# Tuning a helical minibinder against a Cu-Zn superoxide dismutase

The surface this binder covered was a stretch of β-strands dotted with aromatic side chains, bordered by a short helix, a loop and the C-terminal tail of the sequence shown. It belongs to a Cu-Zn superoxide dismutase from Bacillota, and the 75-residue minibinder lay across it with helices 1 and 3.

Target sequence: MTFMRRELLEAMQKVIATAPEAYSFVYGGKKYPDIKGFVYFFPLWGGTVVLADIAGLPTSKAACQEKIFAFHVHEGSSCEENAEGDFPLTGSHLNPKDCPHPEHAGDLPPLFENDGYALSMFYTNRFVPEEIIGRTVIIHENPDDFKTQPSGDAGSKIACGEIKSSLED

Starting binder: DDFFLIVIEFARQLFNKASTPEEAKAIADQGKELMKEYFRELADDDDDRDEAEEIFERYVKLVDKIAKDFIKRFR

The predicted pose of the binder on its target:
Amino acid sequence: MTFMRRELLEAMQKVIATAPEAYSFVYGGKKYPDIKGFVYFFPLWGGTVVLADIAGLPTSKAACQEKIFAFHVHEGSSCEENAEGDFPLTGSHLNPKDCPHPEHAGDLPPLFENDGYALSMFYTNRFVPEEIIGRTVIIHENPDDFKTQPSGDAGSKIACGEIKSSLED
Amino acid sequence: DDFFLIVIEFARQLFNKASTPEEAKAIADQGKELMKEYFRELADDDDDRDEAEEIFERYVKLVDKIAKDFIKRFR
């Protein structure tokens, strides 16, 4: 279905006017302690509008070296770090339908870094907010190539956030 | 001028200004006070007020949950 321009505007106004149903406080691991931010999850049309507001991302001084960070929902529930600064309890990309990458439910558009800051807002129909409560959000050090199995050759997990209900304790 | 914009500013103040749990709580209290002020400014229509009150209460809860998470993971 193609949305009419007026209907899209009305839908986006409604998203802004309502509260998110889930959120995640994202923080950097030991190697990237400056990463901090929030991800908010709003229901829309049987899917989710995701808004990521992230600061402290690694930067580059080199010309034409803007950073792009892979961004995924992982199936695991805990951002507990091990001694090496990894997030071992987050598991793989959320993938209840056993699809190949990049068709996992948890596969998201990457974050574009702008002077350490990323602001990203997009829609996905691959999950509703209730389905991801108790899961984790992961930022990876490298871009997602959207081809390599199982994770898009995204490299190490550099930041993590547990996804919690905005409505329930 | 809406509840979600207040949340965005509140969350950014946590990152930029909170160095202790007490500072985080003060920032959360300020955010909730701004939400109370905005709620009071909304039209005094029973239909509009009832919906606005429900949204207000959800956002107050969200501020409290974010502050508790931030304080728990304080570094």

All structures and outcomes here were computed, so every change in binding is a prediction rather than a measurement. Each variant was built on the current lead, initially the starting binder, and compared with it. Mutations always refer to the binder.

## 1. F4->L, V7->A, R12->V

On helix 1, F4 rested against target Y40, F42 and L51, and V7 against Y40. R12 formed a salt bridge with target D53 and a hydrogen bond with Y117.

Predicted binding was weaker. L4 touched target I16 and F42, while A7 and V12 only grazed the surface. Shrinking three side chains probably cost both packing and polar pairing.

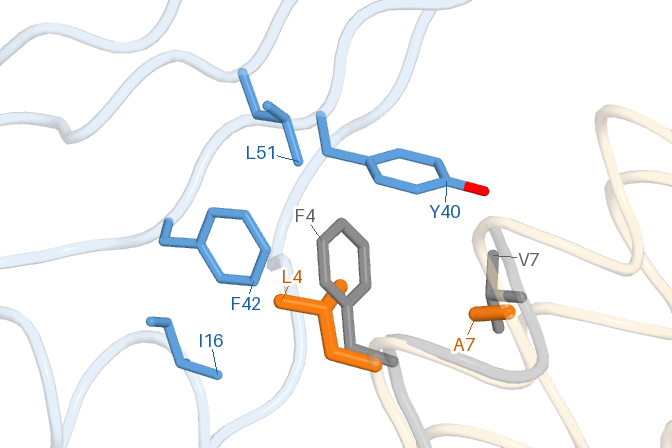
F4->L and V7->A near target I16, Y40, F42 and L51, with old side chains gray, new ones orange and target residues blue. Dashes in these pictures mark polar contacts in a single prediction; the text follows the consensus of the predictions, so the two can differ.

## 2. A11->M, I55->K, K65->Y

A11 sat against target F38, and I55 brushed A17. K65 lay along target Y23 and S166, hydrogen bonding to the backbone of S165 and E168.

This variant ranked far worse, and no reliable bound arrangement emerged. Methionine may have crowded a spot suited to alanine, but there were no contacts to confirm that.

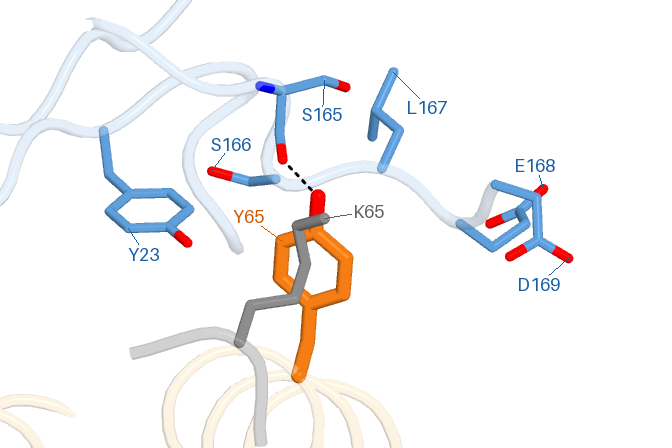
K65->Y beside target Y23 and the S165 to D169 segment.

## 3. F4->Y, D69->E, R73->K

F4 contacted target Y40, F42 and L51. On helix 3, D69 hydrogen bonded to target Y23 and paired with K164, while R73 lay against F25 and Y27, hydrogen bonding to the latter.

The set was predicted to destabilize the complex greatly. Y4 shifted to target I16, L51 and a backbone hydrogen bond with Y40. E69 hardly reached its partners, and K73 kept only packing with target Y27. Preserving charge apparently did not preserve geometry.

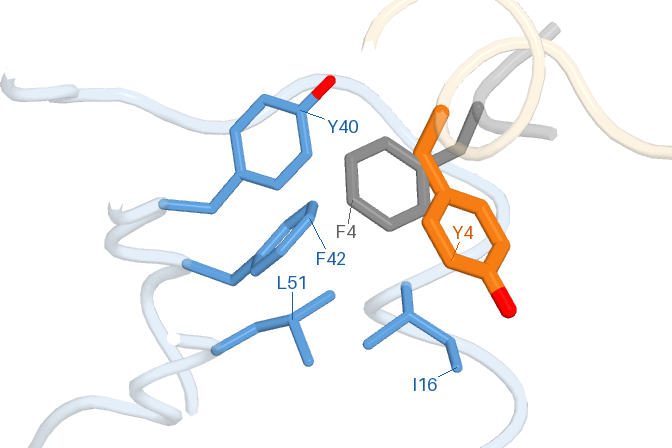
F4->Y among target I16, Y40, F42 and L51.

## 4. L62->Y, R75->Y

L62 nestled against target P20 and Y23. The terminal R75 had no lasting partner.

The variant was predicted to bind much worse. Y62 kept both neighbors and added target S166, while Y75 stayed unengaged. However, binder V7 lost target Y40 and binder Y59 lost P20, suggesting that the larger ring at 62 nudged the helices out of place.

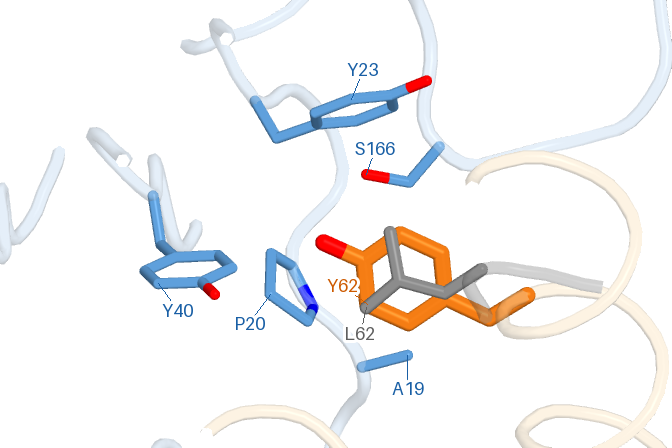
L62->Y near target P20, Y23 and S166.

## 5. I8->M, I55->F, Y59->I

I8 skimmed target Y40 and D53, and I55 skimmed A17. Y59 covered the target loop of T18, A19 and P20.

Predicted binding fell sharply. M8 gained packing on target Y40, L51 and D53, and F55 on T18 and A19, but I59 held only A19. Binder V7 and R58 also lost contacts. The additions may not have compensated for removing tyrosine from the loop.

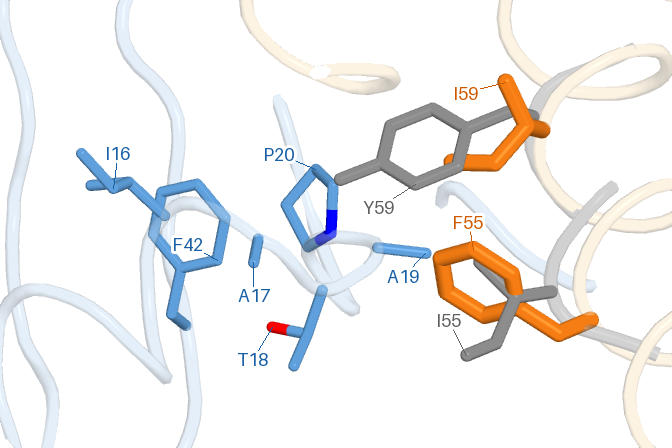
Y59->I and I55->F beside target T18, A19 and P20.

## 6. F4->H, F15->W, R58->Y

F4 occupied the target's Y40, F42 and L51 patch, F15 lay over F25, K36, G37 and F38, and R58 touched A19 and L167.

The result ranked far below the current lead, with no trustworthy placement of the binder. A polar histidine in a greasy patch or an oversized tryptophan could have contributed, though the cause remained unresolved.

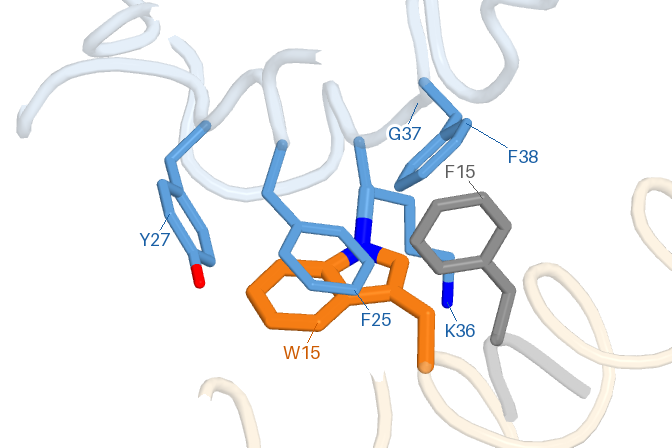
F15->W near target F25, K36, G37 and F38.

## 7. K61->E, D69->A

K61 donated a hydrogen bond to the backbone of target L167. D69 linked target Y23 and K164.

Together these were predicted to destabilize the complex. E61 found no stable partner, and A69 merely touched target F25. Glutamate cannot donate lysine's hydrogen bond and alanine cannot form a salt bridge, so lost polar contacts were a likely cause.

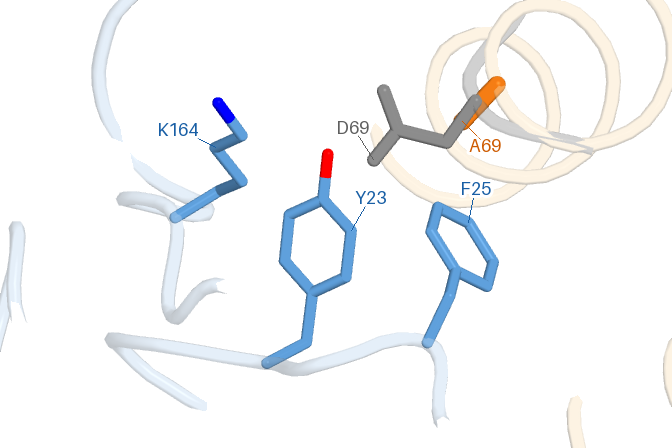
D69->A near target Y23, F25 and K164.

## 8. R12->Q, Y59->T, L62->M

R12 engaged target D53 and Y117, Y59 covered T18 through P20, and L62 sat against P20 and Y23.

Predicted binding was much weaker, and the binder's position was too uncertain to assign contacts. Disturbing both helices at once may have left too little to hold it in place.

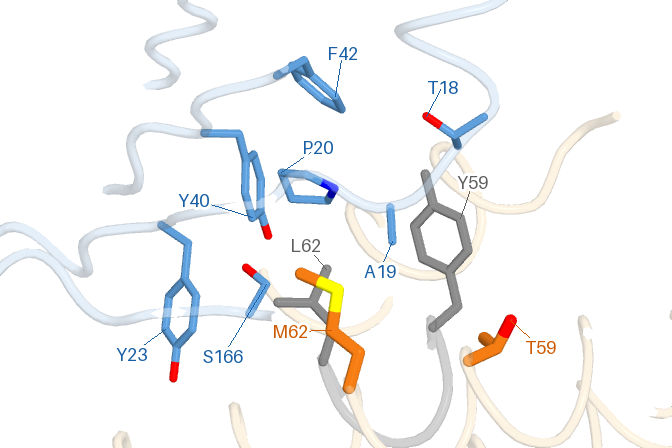
L62->M and Y59->T near target T18, A19, P20 and Y23.

## 9. Y59->G, K61->F

Y59 lay on the target's T18 to P20 loop, and K61 bonded to the backbone of target L167.

This pair ranked far worse. F61 spread over target S166, L167 and E168, but G59 made no lasting contact, and binder K65 lost its bond to target S165. Glycine removed the ring and tends to loosen helices, which plausibly outweighed the new packing.

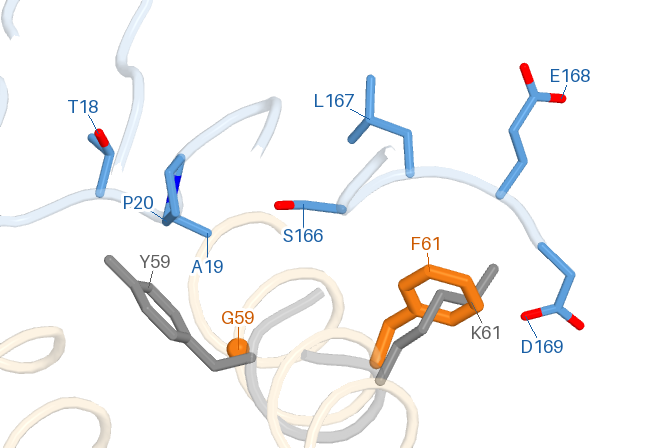
K61->F and Y59->G near target T18 to P20 and S166 to E168.

## 10. F4->I, F15->Y, F70->Y

F4 touched target Y40, F42 and L51. F15 spanned target F25 and K36 through F38, and F70 also leaned on F25.

The variant was predicted to bind better and became the current lead. I4 kept only target F42, Y15 traded F25 for A55, and Y70 stayed on F25. Binder K65 gained a backbone hydrogen bond with target Y23. The tyrosines may have suited partly exposed sites by keeping a ring while adding polarity, but no single mutation could be credited.

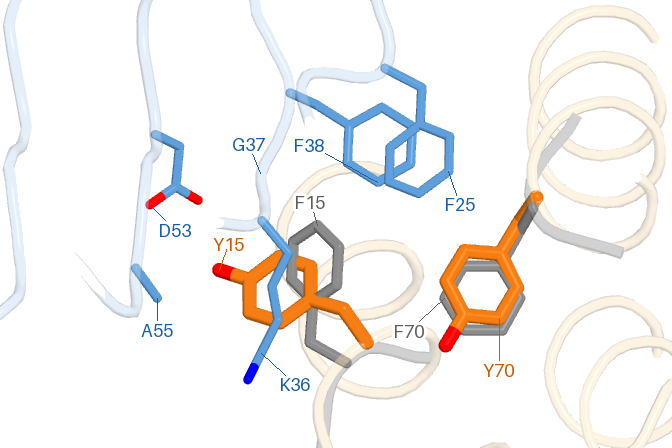
F15->Y and F70->Y near target F25, K36, F38 and A55.

## 11. R58->K, I66->M, R73->W

In the current lead, R58 contacted target A19, I66 sat against Y23 and F38, and R73 lay on F25 and Y27.

A large destabilization of the complex was predicted. K58 kept target A19, M66 added Y40, and W73 held only Y27. Binder K65 lost its backbone bond with target Y23. These modest shifts did not explain so large a drop.

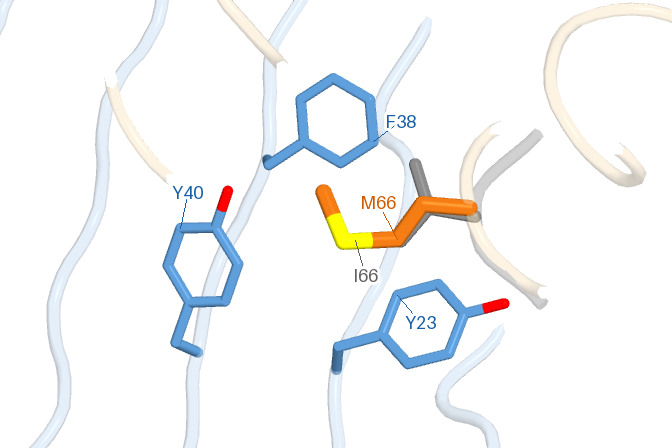
I66->M among target Y23, F38 and Y40.

## 12. D2->F, I8->G, Y15->F

D2 grazed target I16, and I8 grazed Y40, L51 and D53. Y15 covered target K36 through F38 and A55.

The variant ranked much worse. F2 reached target A17, G8 scarcely met Y40, and F15 regained F25 but lost F38 and A55. Binder R12 and K65 each lost a hydrogen bond. Either the missing hydroxyl or a glycine within helix 1 could have unsettled the interface.

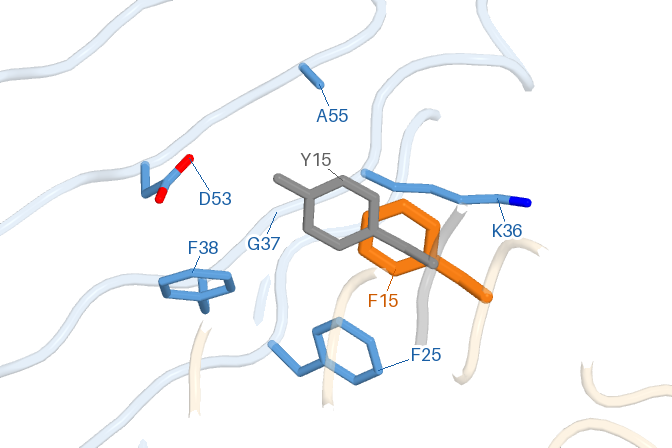
Y15->F near target F25, K36, F38 and A55.

## 13. D2->T, K65->H, R73->W

D2 brushed target I16, and R73 rested on F25 and Y27. K65 contacted target Y23 and S166, with backbone hydrogen bonds involving Y23, S165 and E168.

Predicted binding was essentially unchanged, and the current lead stayed. T2 settled on target I16, and W73 kept both aromatic partners. H65 added target D169 but retained only the E168 hydrogen bond. Gains and losses may have cancelled.

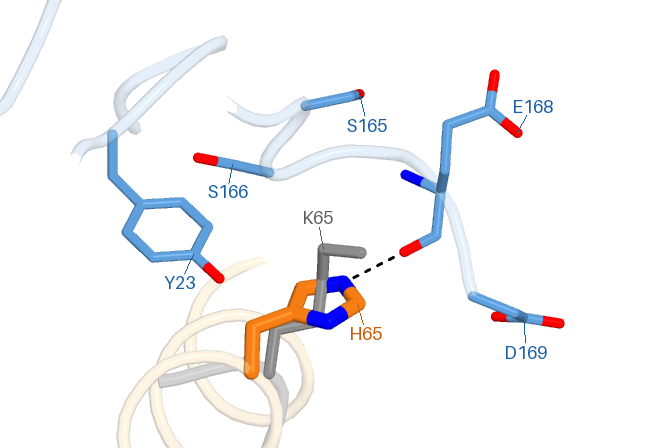
K65->H beside target Y23, S166, E168 and D169.

## 14. I4->F, V7->M, I66->W

I4 touched target F42, V7 touched Y40, and I66 sat between Y23 and F38.

These larger residues were predicted to bind far worse. F4 contacted target I16, Y40, F42 and L51, but M7 nearly lost Y40. W66 exchanged target F38 for F25 and Y40, while binder K65 and D69 lost contacts with target Y23. Extra bulk probably displaced the helices despite adding packing.

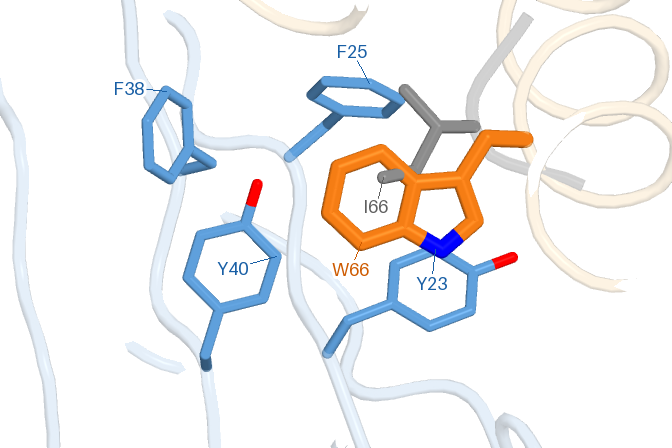
I66->W among target Y23, F25, F38 and Y40.

## 15. I8->L, K65->R, I66->Q

I8 lightly touched target Y40, L51 and D53. K65 ran along target Y23 and the tail, and I66 contacted Y23 and F38.

The combination was predicted to stabilize the complex and became the current lead. L8 packed against target D53, and R65 formed a salt bridge with D169. Q66 kept the old neighbors and hydrogen bonded to target Y40, while binder Y15 bonded to the backbone of target F38. These polar links plausibly offset binder R12 losing its bonds to target D53 and Y117.

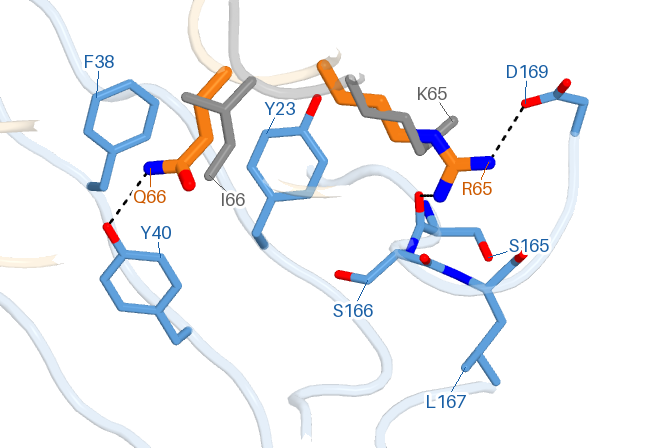
K65->R and I66->Q near target Y23, F38, Y40 and D169.

## 16. V7->I, R73->W

V7 leaned on target Y40, and R73 on F25 and Y27.

Predicted binding was stronger, so both mutations were carried forward. I7 stayed on target Y40, and W73 covered F25, Y27 and K36. Binder R12 recovered its salt bridge with target D53, and binder Y15 bonded to that residue's backbone. The broad indole may have suited this aromatic edge, but R73->W had also appeared in variants 11 and 13 without a gain, so any benefit likely depended on context.

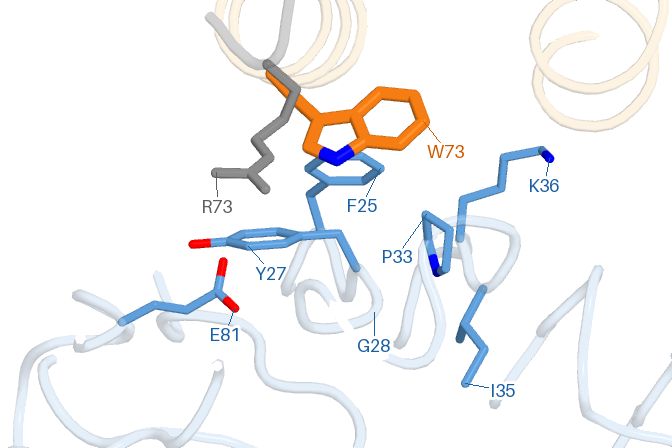
R73->W near target F25, Y27 and K36.

## 17. R65->H, R75->Q

R65 lay against target Y23 and S166, bonded to the E168 backbone and paired with D169. R75 had no regular contact.

This variant ranked worse and was not kept. H65 preserved the packing and hydrogen bond but lost the salt bridge, and Q75 remained free. Binder K61 paired with target D169 instead, while binder R12 lost target D53. Mostly neutral histidine was probably a poorer partner for the acidic tail than arginine.

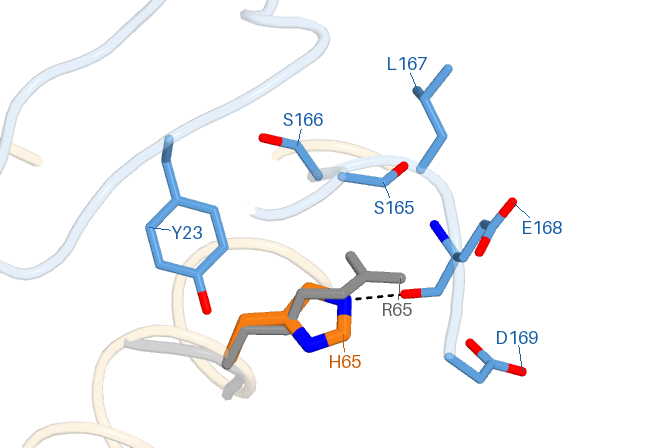
R65->H beside target Y23, S166, E168 and D169.

## The resulting design

The best design was variant 16, which carried F4->I, V7->I, I8->L, F15->Y, K65->R, I66->Q, F70->Y and R73->W. It ranked far better than the starting binder, and its interface was predicted with confidence.

Final binder: DDFILIILEFARQLYNKASTPEEAKAIADQGKELMKEYFRELADDDDDRDEAEEIFERYVKLVDRQAKDYIKWFR

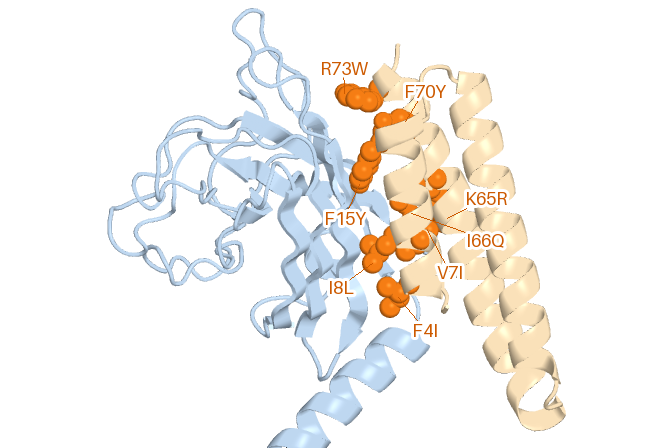
The whole final complex, with the target pale blue, the binder pale orange and side chains that differ from the start as orange spheres.

## What the predictions favor on this target

Because mutations came in groups, these preferences are inferences. On binder helix 1, the predictions favored medium aliphatic side chains at 4, 7 and 8, facing target F42, Y40 and D53 respectively. They also favored keeping alanine at 11 against target F38 and arginine at 12 near D53. Tyrosine at 15 supplied both packing and hydrogen bonds to the target backbone.

On binder helix 3, the favored design kept Y59 and L62 against the target loop around P20. Glutamine at 66 combined packing with a hydrogen bond to target Y40, and aromatics at 70 and 73 covered target F25, with W73 extending to Y27. Arginine at 65 and aspartate at 69 matched the charges of target D169 and K164.

The predictions argued against variants that removed the ring at binder position 59, put glycine in a helix, replaced D69, or forced large aromatics into 62 or 66. Added packing often accompanied weaker predicted binding, so the favored side chains were those that fitted while keeping polar partners within reach.